User: The target is a YdhG-like domain-containing protein: MDKSKIQFKTIDDYIAPFPKNVRNILKELRLAIKETAPKVEETISYGIPTFDLNGRHLVHFAAYKNHIGFYPTQSGIQTFKNDLSSFKTSTGTIQFPLNKPIPFDLIKKIVKFRVKETESRKE

The starting nanobody is: EVQLVESGGGLVQPGRSLTLSCAASGSTFGNLPAGWYRQAPGKQRELVAAIIDDGTFYADSVKGRFTISRDNAKNSIYLQMNSLRPEDTALYYCARAKGIDSPFDYWGQGTQVTVSS

Modelled complex:
């Protein structure tokens, strides 16, 4: 399936309908990811904001009613398991509550790890 | 070899319900990203619903009417379609990614849904 024929939305389009406080968080998260990984390309995959590096999805995020879902892959969660002990996690998702500060410094560390992991991957 | 097979399509009247099923063989859905797309005649294929680990996405046109679900015991995903409208008429495809780091790589052949009086 040609992915370009089925995607019309941008990350700007995704962010736009949220309340102002959520929009500001999402914009800051987008900026943090792009500053940490300047070579990524933005897209929408699975209906949510996605950042691609070397033809692969590096990280995703989505806003839910009471939290941000951050999707750094299983390896990102496992590597930072101790730093994530106060957050709700699953196999592929970290939940950051909207009613508490978003840990942008930790997010940047996870993104940096994912960049190194992705750049070292064999073809 | 991974195969996805859709079923449950058909001809229904507006306001009725249908449940689409997608069974996988050769690999499991697990927590892998999966979703339903549809394509109406003369239209581009659009994402209808997706399930990503513990999250879901729905297109605005189907929110509140459609529900995606996953049953790993049956290695299947489902699309419950309620309050069907003529504009829901389309060929519906099931899709799955190899991992959260990849696009939807596996696709079914599609099942037709026609909503008409």
């Amino acid at each position: 399936m040609d992915k370009s024929k089925i995607q019309f939305k941008t990350i700007d389009d995704y962010i736009a309908p949220f309340p102002k406080n959520v929009r500001n968080i999402l914009k800051e998260l987008r900026l943090a990811i792009k500053e940490t990984a300047p070579k990524v390309e933005e897209t929408i995959s699975y209906g949510i904001p996605t950042f691609d590096l070397n033809g692969r999805h590096l990280v995703h995020f989505a806003a839910y009613k009471n939290h941000i879902g951050f999707y750094p892959t299983q390896s990102g969660i496992q590597t930072f398991k101790n730093d994530l002990s106060s957050f709700k996690t699953s196999t592929g998702t970290i939940q950051f509550p909207l009613n508490k500060p978003i840990p942008f410094d930790l997010i940047k560390k996870i993104v940096k790890f994912r960049v190194k992991e992705t750049e070292s991957r064999k073809e | 070899e991974v195969q996805l097979v859709e079923s449950g399509g058909g001809l229904v009247q507006p306001g009725r319900s249908l449940t689409l099923s997608c069974a996988a063989s050769g690999s499991t859905f697990g927590n892998l990203p999966a979703g339903w797309y549809r394509q109406a005649p003369g239209k581009q294929r659009e994402l209808v619903a997706a399930i990503i680990d513990d999250g879901t996405f729905y297109a605005d046109s189907v929110k509140g009417r459609f529900t995606i679900s996953r049953d790993n015991a049956k290695n299947s995903i489902y699309l419950q379609m309620n309050s069907l409208r003529p504009e829901d008429t389309a060929l519906y495809y099931c899709a799955r990614a190899k991992g959260i780091d990849s696009p939807f790589d596996y696709w079914g052949q599609g099942t037709q849904v026609t909503v008409s009086s």

All structures and binding outcomes here are predictions from a modelled interface, not measurements.

Numbering each chain sequentially, what does Asp53→Ser in the binder's CDR2 do?

Expert: Asp53 hydrogen-bonds to the target's Ser90 and Thr93 and to the backbone of Gly92 and Thr93. The candidate is predicted to bind worse, so Asp53 stays. Serine only grazes target Thr91 and Gly92, probably because its short hydroxyl cannot replace a carboxylate that accepts several hydrogen bonds from one loop.

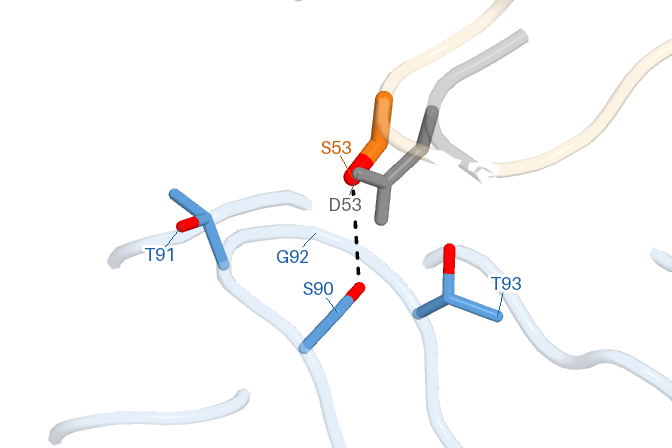
Asp53→Ser, with the old side chain gray, the new one orange and target residues Ser90 to Thr93 blue. Dashes in these pictures mark polar contacts in a single prediction; the text counts only contacts that most of the models share.

User: What about Phe57→Asn, also in CDR2?

Expert: Phe57 rests against the target's Gly47. This candidate ranks higher and becomes the running best. Asn57 and binder Ile52 now pack against target Ile48, while binder Leu47 leaves target Tyr46. A smaller side chain may let CDR2 settle more closely here.

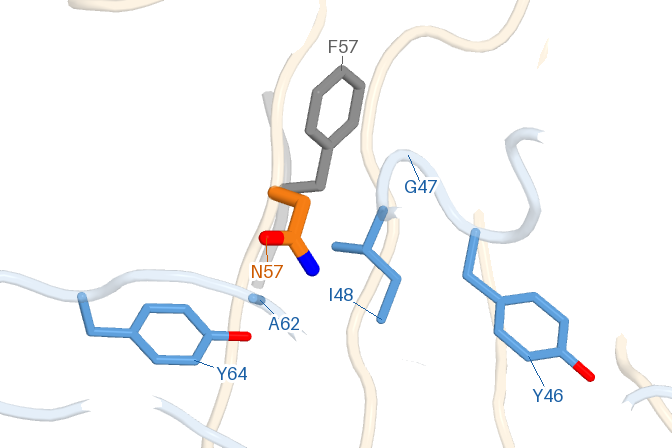
Phe57→Asn beside target Tyr46, Gly47, Ile48 and Tyr64.

User: With Asn57 kept, how do Ala50→Tyr and Ile100→His fare together?

Expert: Ala50 in CDR2 touches the target's Tyr46. Ile100 in CDR3 packs against target His60, Tyr71 and Thr73, and its backbone hydrogen-bonds to Tyr46 and His60. The pair ranks far lower and is dropped. There is no reliable pose to read contacts from. Tyrosine might crowd target Tyr46, but the two effects cannot be separated.

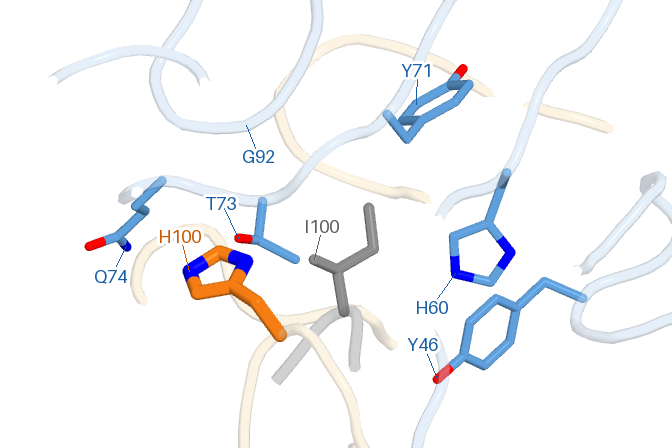
Ile100→His among target Tyr46, His60, Tyr71 and Thr73.

User: And Ile100→Ala alone?

Expert: This trims the side chain lying against target His60, Tyr71 and Thr73. The candidate is predicted to bind worse, so isoleucine stays. Ala100 merely brushes target Tyr46, which also loses its contacts with binder Ala97 and Gly99. A methyl group likely offers too little to this surface, despite new hydrogen bonds from CDR2.

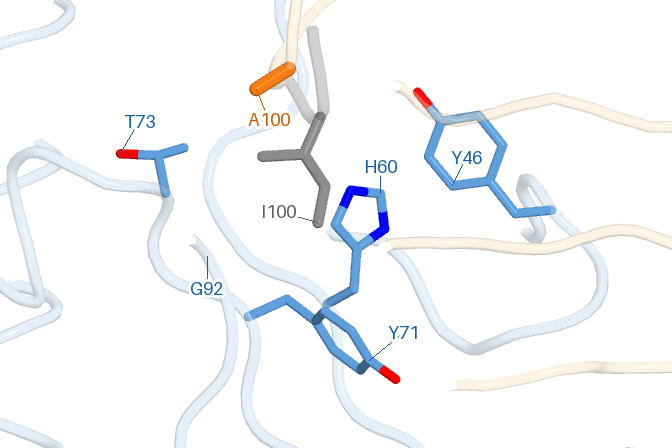
Ile100→Ala with target Tyr46, His60, Tyr71 and Thr73.

User: What happens with Asn57→Ile, Ile100→Glu and Asp101→Asn?

Expert: Asn57 touches target Ile48, Ile100 covers the patch around target His60, and Asp101 forms salt bridges with target Arg56 and Arg121. The combination ranks lower and is not kept. The pose shifts: Ile57 still meets Ile48, Glu100 reaches target Thr73 and the Gln74 backbone, and Asn101 keeps a backbone pairing with target His57. Losing the salt bridges is a plausible cost, though no change is isolated.

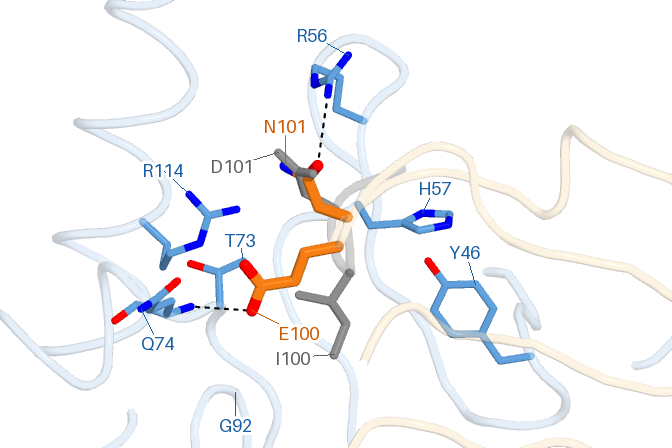
Ile100→Glu and Asp101→Asn near target Arg56, His57, Thr73 and Gln74.

User: How about Ala97→Lys with Ile100→Met?

Expert: Ala97 in CDR3 touches target Tyr46, and Ile100 sits against target His60, Tyr71 and Thr73. The pair is predicted to bind better, and both changes enter the running best. Lys97 lies along target Tyr46 and His57, hydrogen-bonding to the latter, while Met100 retains His60 and Tyr71. Binder Tyr37 and Leu47 also close on Tyr46. Lysine's long stem and polar tip may suit these rings, but either change could be responsible.

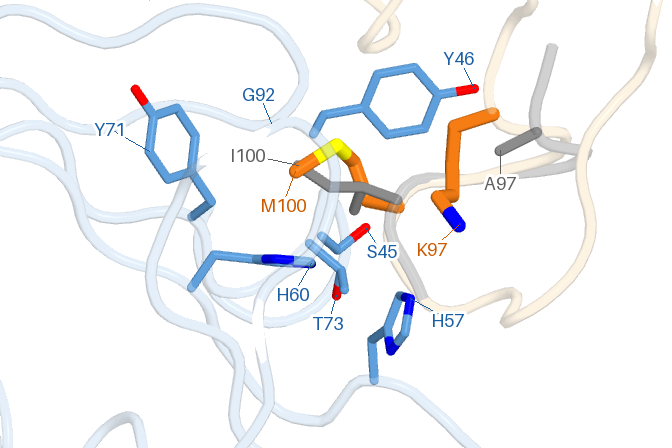
Ala97→Lys and Ile100→Met with target Tyr46, His57, His60 and Tyr71.

User: What does Asp105→Val do on that background?

Expert: Asp105, late in CDR3, both touches and hydrogen-bonds to target Tyr46. The candidate ranks far lower, so aspartate stays. Valine keeps the packing but cannot make the hydrogen bond, and binder Lys97 gains one to target His60. The aspartate may matter in this particular loop, perhaps also by balancing the charge of Lys97.

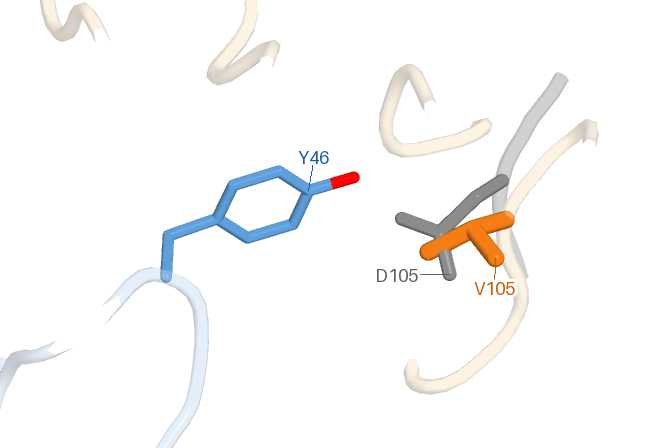
Asp105→Val next to target Tyr46.

User: And Thr56→Leu in CDR2?

Expert: Thr56 makes only glancing contact with target Tyr64. The candidate ranks about the same, leaving the running best unchanged. Leucine is just as peripheral. Binder Ile52 gains contact with target Tyr46, possibly offsetting binder Asp54's lost contacts with target Tyr64, His67 and Tyr71.

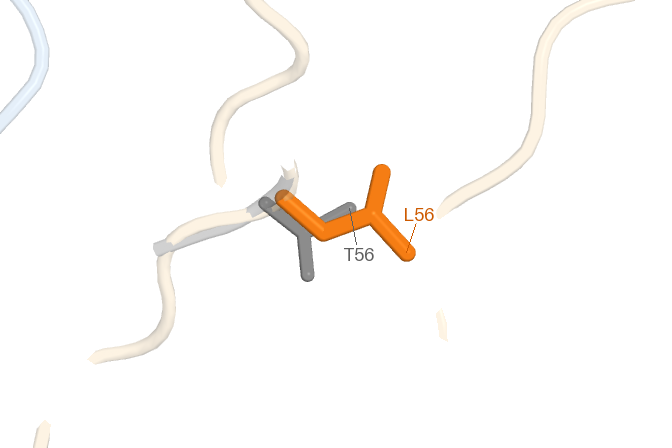
Thr56→Leu, with no target residue near enough to draw.

User: What about Thr56→Val?

Expert: The same threonine, at the edge of target Tyr64, trades its hydroxyl for a methyl. This candidate is predicted to bind worse and is set aside. Valine hardly reaches Tyr64, and binder Asp54 loses the same contacts as with leucine. Here Ile52 gains nothing in return, which may account for the difference.

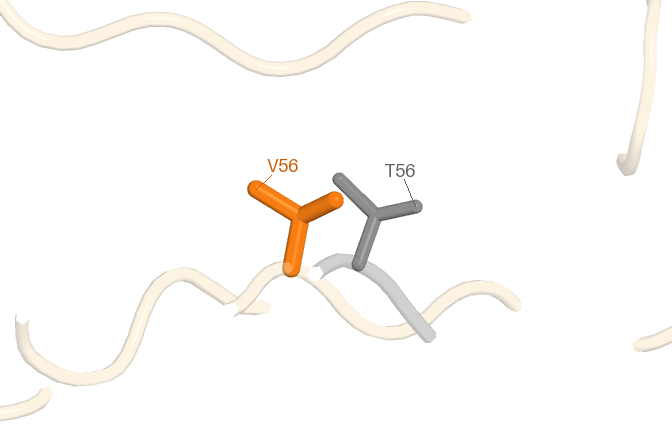
Thr56→Val, with no target residue within drawing range.

User: How does Lys97→Phe fare?

Expert: Lys97 packs against target Tyr46 and His57, with hydrogen bonds to both. The candidate ranks far lower, and lysine is retained. Phe97 meets target Tyr46 and His60, but backbone hydrogen bonds from binder Met100 to His60 and binder Asp101 to His57 disappear. The rigid ring seems to push CDR3 out of register with the target's strand.

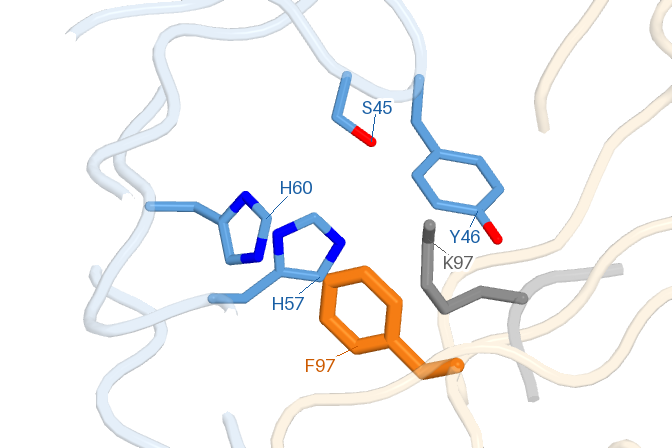
Lys97→Phe among target Ser45, Tyr46, His57 and His60.

User: What about Asn57→Gln?

Expert: In the running best, Asn57 hydrogen-bonds to the backbone of target Tyr46. The glutamine version is predicted to bind far worse and is discarded. Its placement on the target is uncertain, so I can only suggest that an extra methylene carries the amide past its partner.

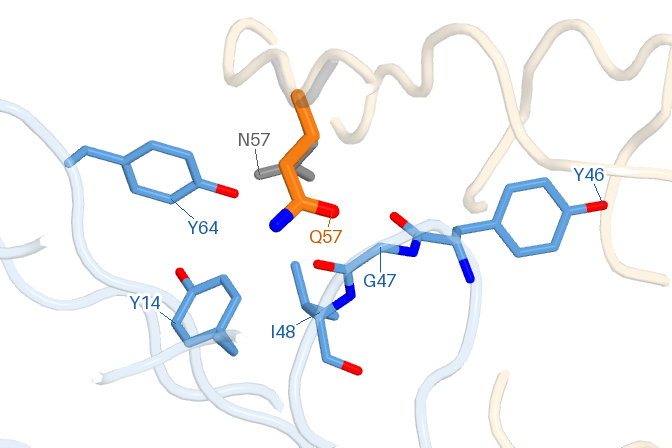
Asn57→Gln laid onto the earlier design's pose, near target Tyr46, Gly47, Ile48 and Tyr64.

User: And Ala34→Met in CDR1?

Expert: Ala34 lies just within reach of target Tyr46. This candidate ranks far lower, so alanine stays. No dependable complex emerges. This position usually faces the nanobody's core, so a longer side chain might disturb the surface that receives Tyr46.

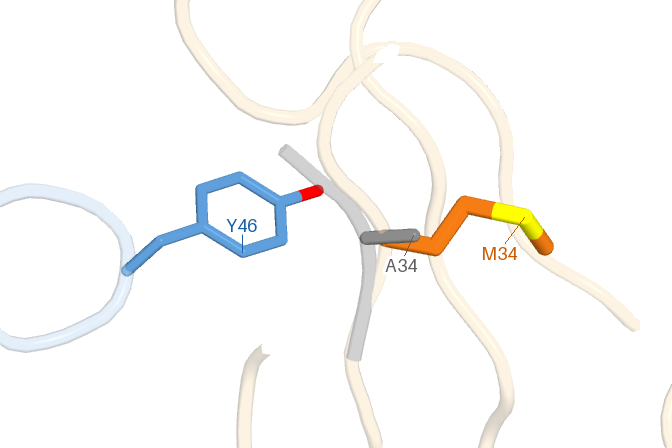
Ala34→Met overlaid on the earlier design's pose beside target Tyr46.

User: What does Gly55→Ala do?

Expert: Gly55 in CDR2 skims target Tyr64. The candidate is predicted to bind worse and is not carried forward. Ala55 now packs against Tyr64, while binder Asp54 loses that contact and its hydrogen bonds to target His67 and Tyr71. The methyl may displace its neighbor or strain a turn that favors glycine.

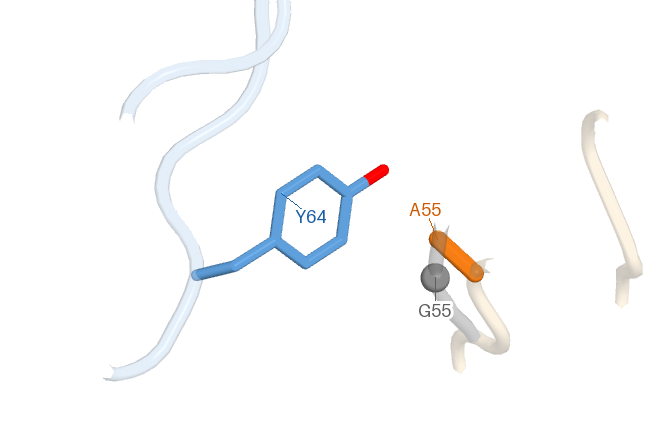
Gly55→Ala next to target Tyr64.

User: How do Ala34→Phe, Asp54→Gln and Asp101→Tyr do together?

Expert: Ala34 grazes target Tyr46, Asp54 contacts target Tyr64, His67, Tyr71 and Thr93, and Asp101 pairs backbones with target His57. The trio ranks far lower and is dropped. Without a trustworthy pose, contacts cannot explain it. Bulk at binder position 34 is one suspect, given the methionine result.

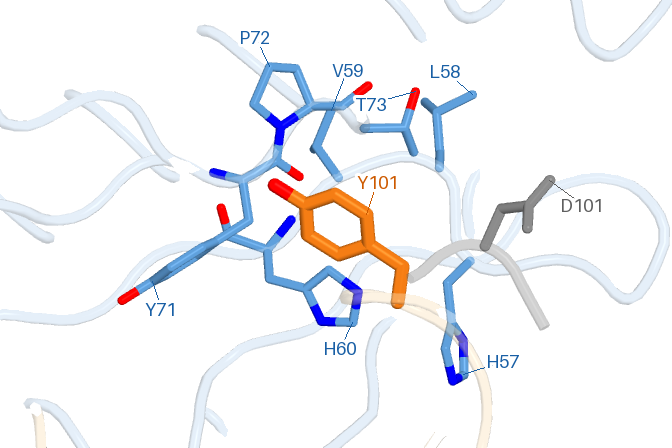
Asp101→Tyr laid onto the earlier design's pose, near target His57, His60, Tyr71 and Thr73.

User: What about Asn57→Ile with Met100→Glu?

Expert: Asn57 bonds to the backbone of target Tyr46, and Met100 lies against target His60 and Tyr71. The pair is predicted to bind far worse, so neither is kept. The binder cannot be placed with confidence. Isoleucine lacks asparagine's hydrogen-bonding amide, and glutamate puts charge by the rings, so either could contribute.

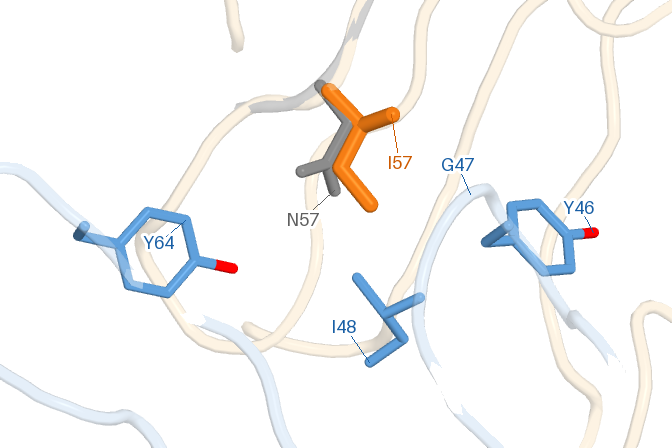
Asn57→Ile overlaid on the earlier design's pose, with target Tyr46, Gly47, Ile48 and Tyr64.

User: And Ala50→Trp with Pro103→Asn?

Expert: Ala50 sits against target Tyr46, while Pro103 in CDR3 lightly touches target Gly55 and His57. This candidate ranks far lower and is discarded, with no convincing bound arrangement. Both candidates with a large ring at binder position 50 fare badly, suggesting little room beside Tyr46, though each carries a second change.

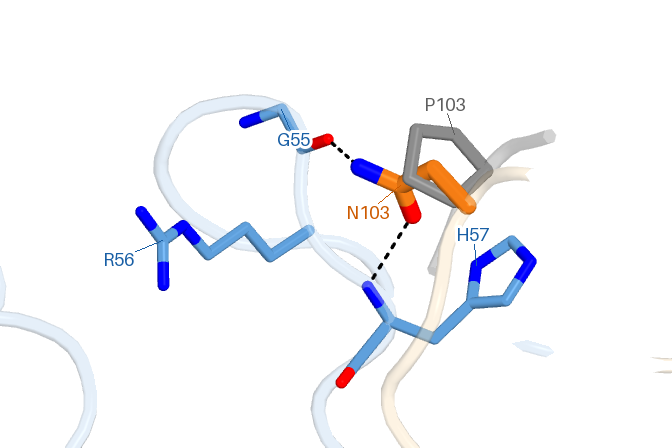
Pro103→Asn near target Gly55, Arg56 and His57.

User: What happens with Gly35→Pro in CDR1?

Expert: Gly35 has only marginal contact with target Tyr46. The candidate is predicted to bind far worse, and glycine stays. Proline packs against Tyr46, but binder Tyr37 loses that ring, and binder Asp54 loses its packing with target Tyr64 and its hydrogen bond to Tyr71. Proline's constrained backbone probably distorts the binder's strand.

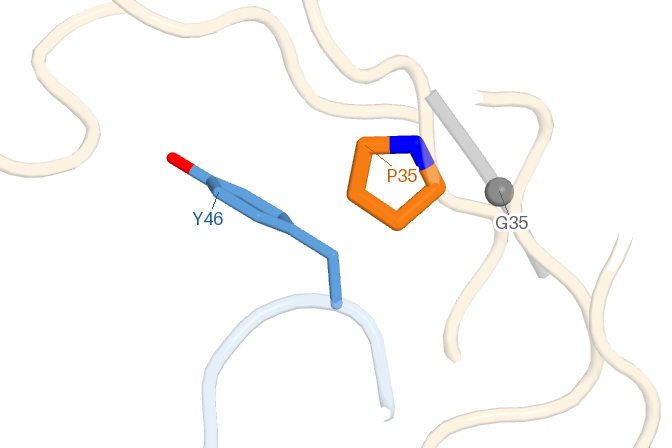
Gly35→Pro beside target Tyr46.

User: How about Pro103→Ile?

Expert: Pro103 scarcely reaches target Gly55 and His57. This candidate ranks higher and becomes the running best. Ile103 packs along target Gly55, Arg56 and His57, and its backbone hydrogen-bonds to target Lys3. The larger nonpolar side chain likely fills space that proline leaves open, outweighing binder Asn57's lost bond to the target's Tyr46 backbone.

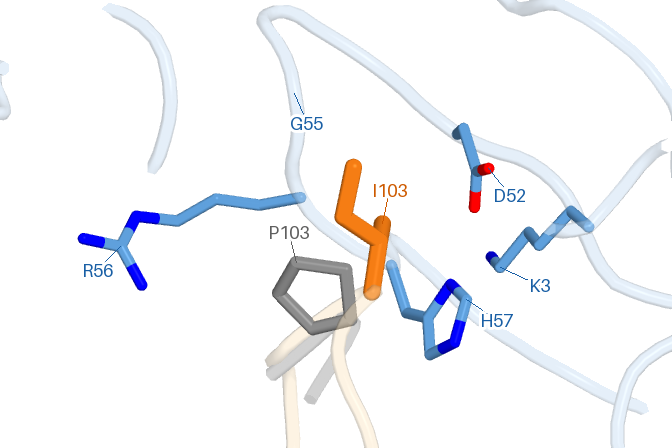
Pro103→Ile with target Lys3, Gly55, Arg56 and His57.

User: With Ile103 kept, what do Lys97→Ala, Met100→Asp and Asp105→Leu do?

Expert: Lys97 here contacts target Ser45, Tyr46 and His57, Met100 only brushes target His60 and Gly92, and Asp105 hydrogen-bonds to Tyr46. The candidate is predicted to bind better, and all three changes are kept. Asp100 packs against target Thr73 and hydrogen-bonds to the Gln74 backbone, while Ala97 and Leu105 hardly touch Tyr46. Binder Ile52 gains target His60, and Asn57 regains its backbone partner.

Aspartate may suit the exposed backbone near the start of a target helix. Removing Lys97 and Asp105 together may also avoid the unbalanced charge left by Asp105→Val. Neither idea is tested separately.

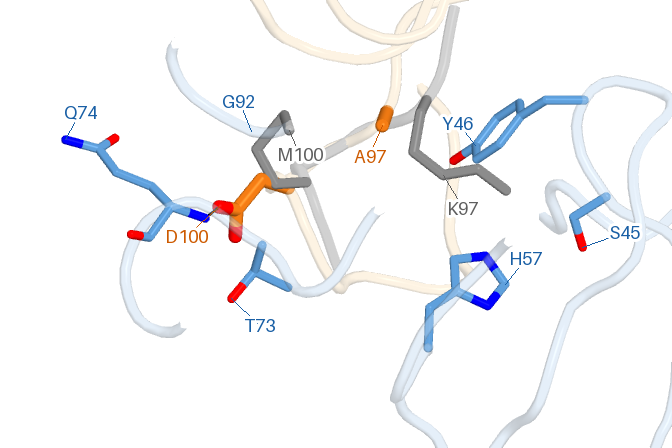
Lys97→Ala and Met100→Asp with target Tyr46, His57, Thr73 and Gln74.

User: Which design is best overall?

Expert: It is the one just described: EVQLVESGGGLVQPGRSLTLSCAASGSTFGNLPAGWYRQAPGKQRELVAAIIDDGTNYADSVKGRFTISRDNAKNSIYLQMNSLRPEDTALYYCARAKGDDSIFLYWGQGTQVTVSS

It carries Phe57→Asn, Ile100→Asp, Pro103→Ile and Asp105→Leu, with position 97 back at alanine. It is predicted to bind far better than the start, with a confidently modelled interface.

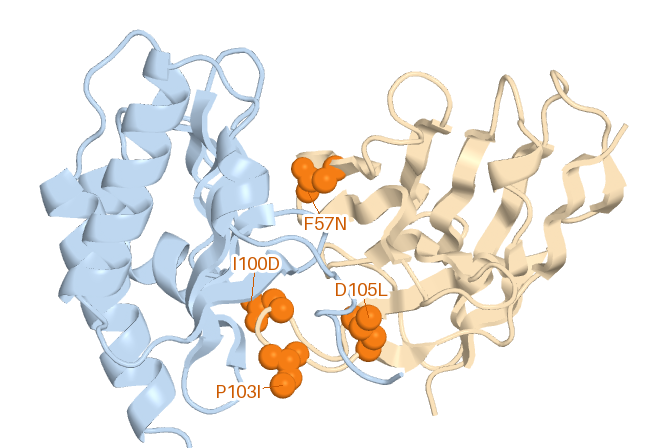
The whole final complex, with the target pale blue, the binder pale orange and side chains that differ from the start as orange spheres.

User: What does this target want from a binder?

Expert: The predictions favor a snug seat for target Tyr46, formed by the binder's nonpolar Pro33, Leu47, Ala50 and Ile52, with small Ala34 and Gly35 nearby. In CDR2 they favor Asp53 for hydrogen bonds to the target's Ser90 to Thr93 loop, glycine at 55, and the short amide of Asn57 against target Tyr46, Ile48 and Tyr64.

In CDR3, the favored design has Asp101 pairing backbones with target His57 and forming salt bridges with Arg56, Arg114 and Arg121, while nonpolar Ile103 covers target Gly55 to His57. Binder position 100 appears to need a side chain that engages the target, by packing or, as aspartate alongside Ala97 and Leu105, by hydrogen bonding.

The predictions disfavor bulk at binder position 34 and probably 50, proline at 35, valine at 56, glutamine at 57, phenylalanine at 97, and valine at 105 while Lys97 remains.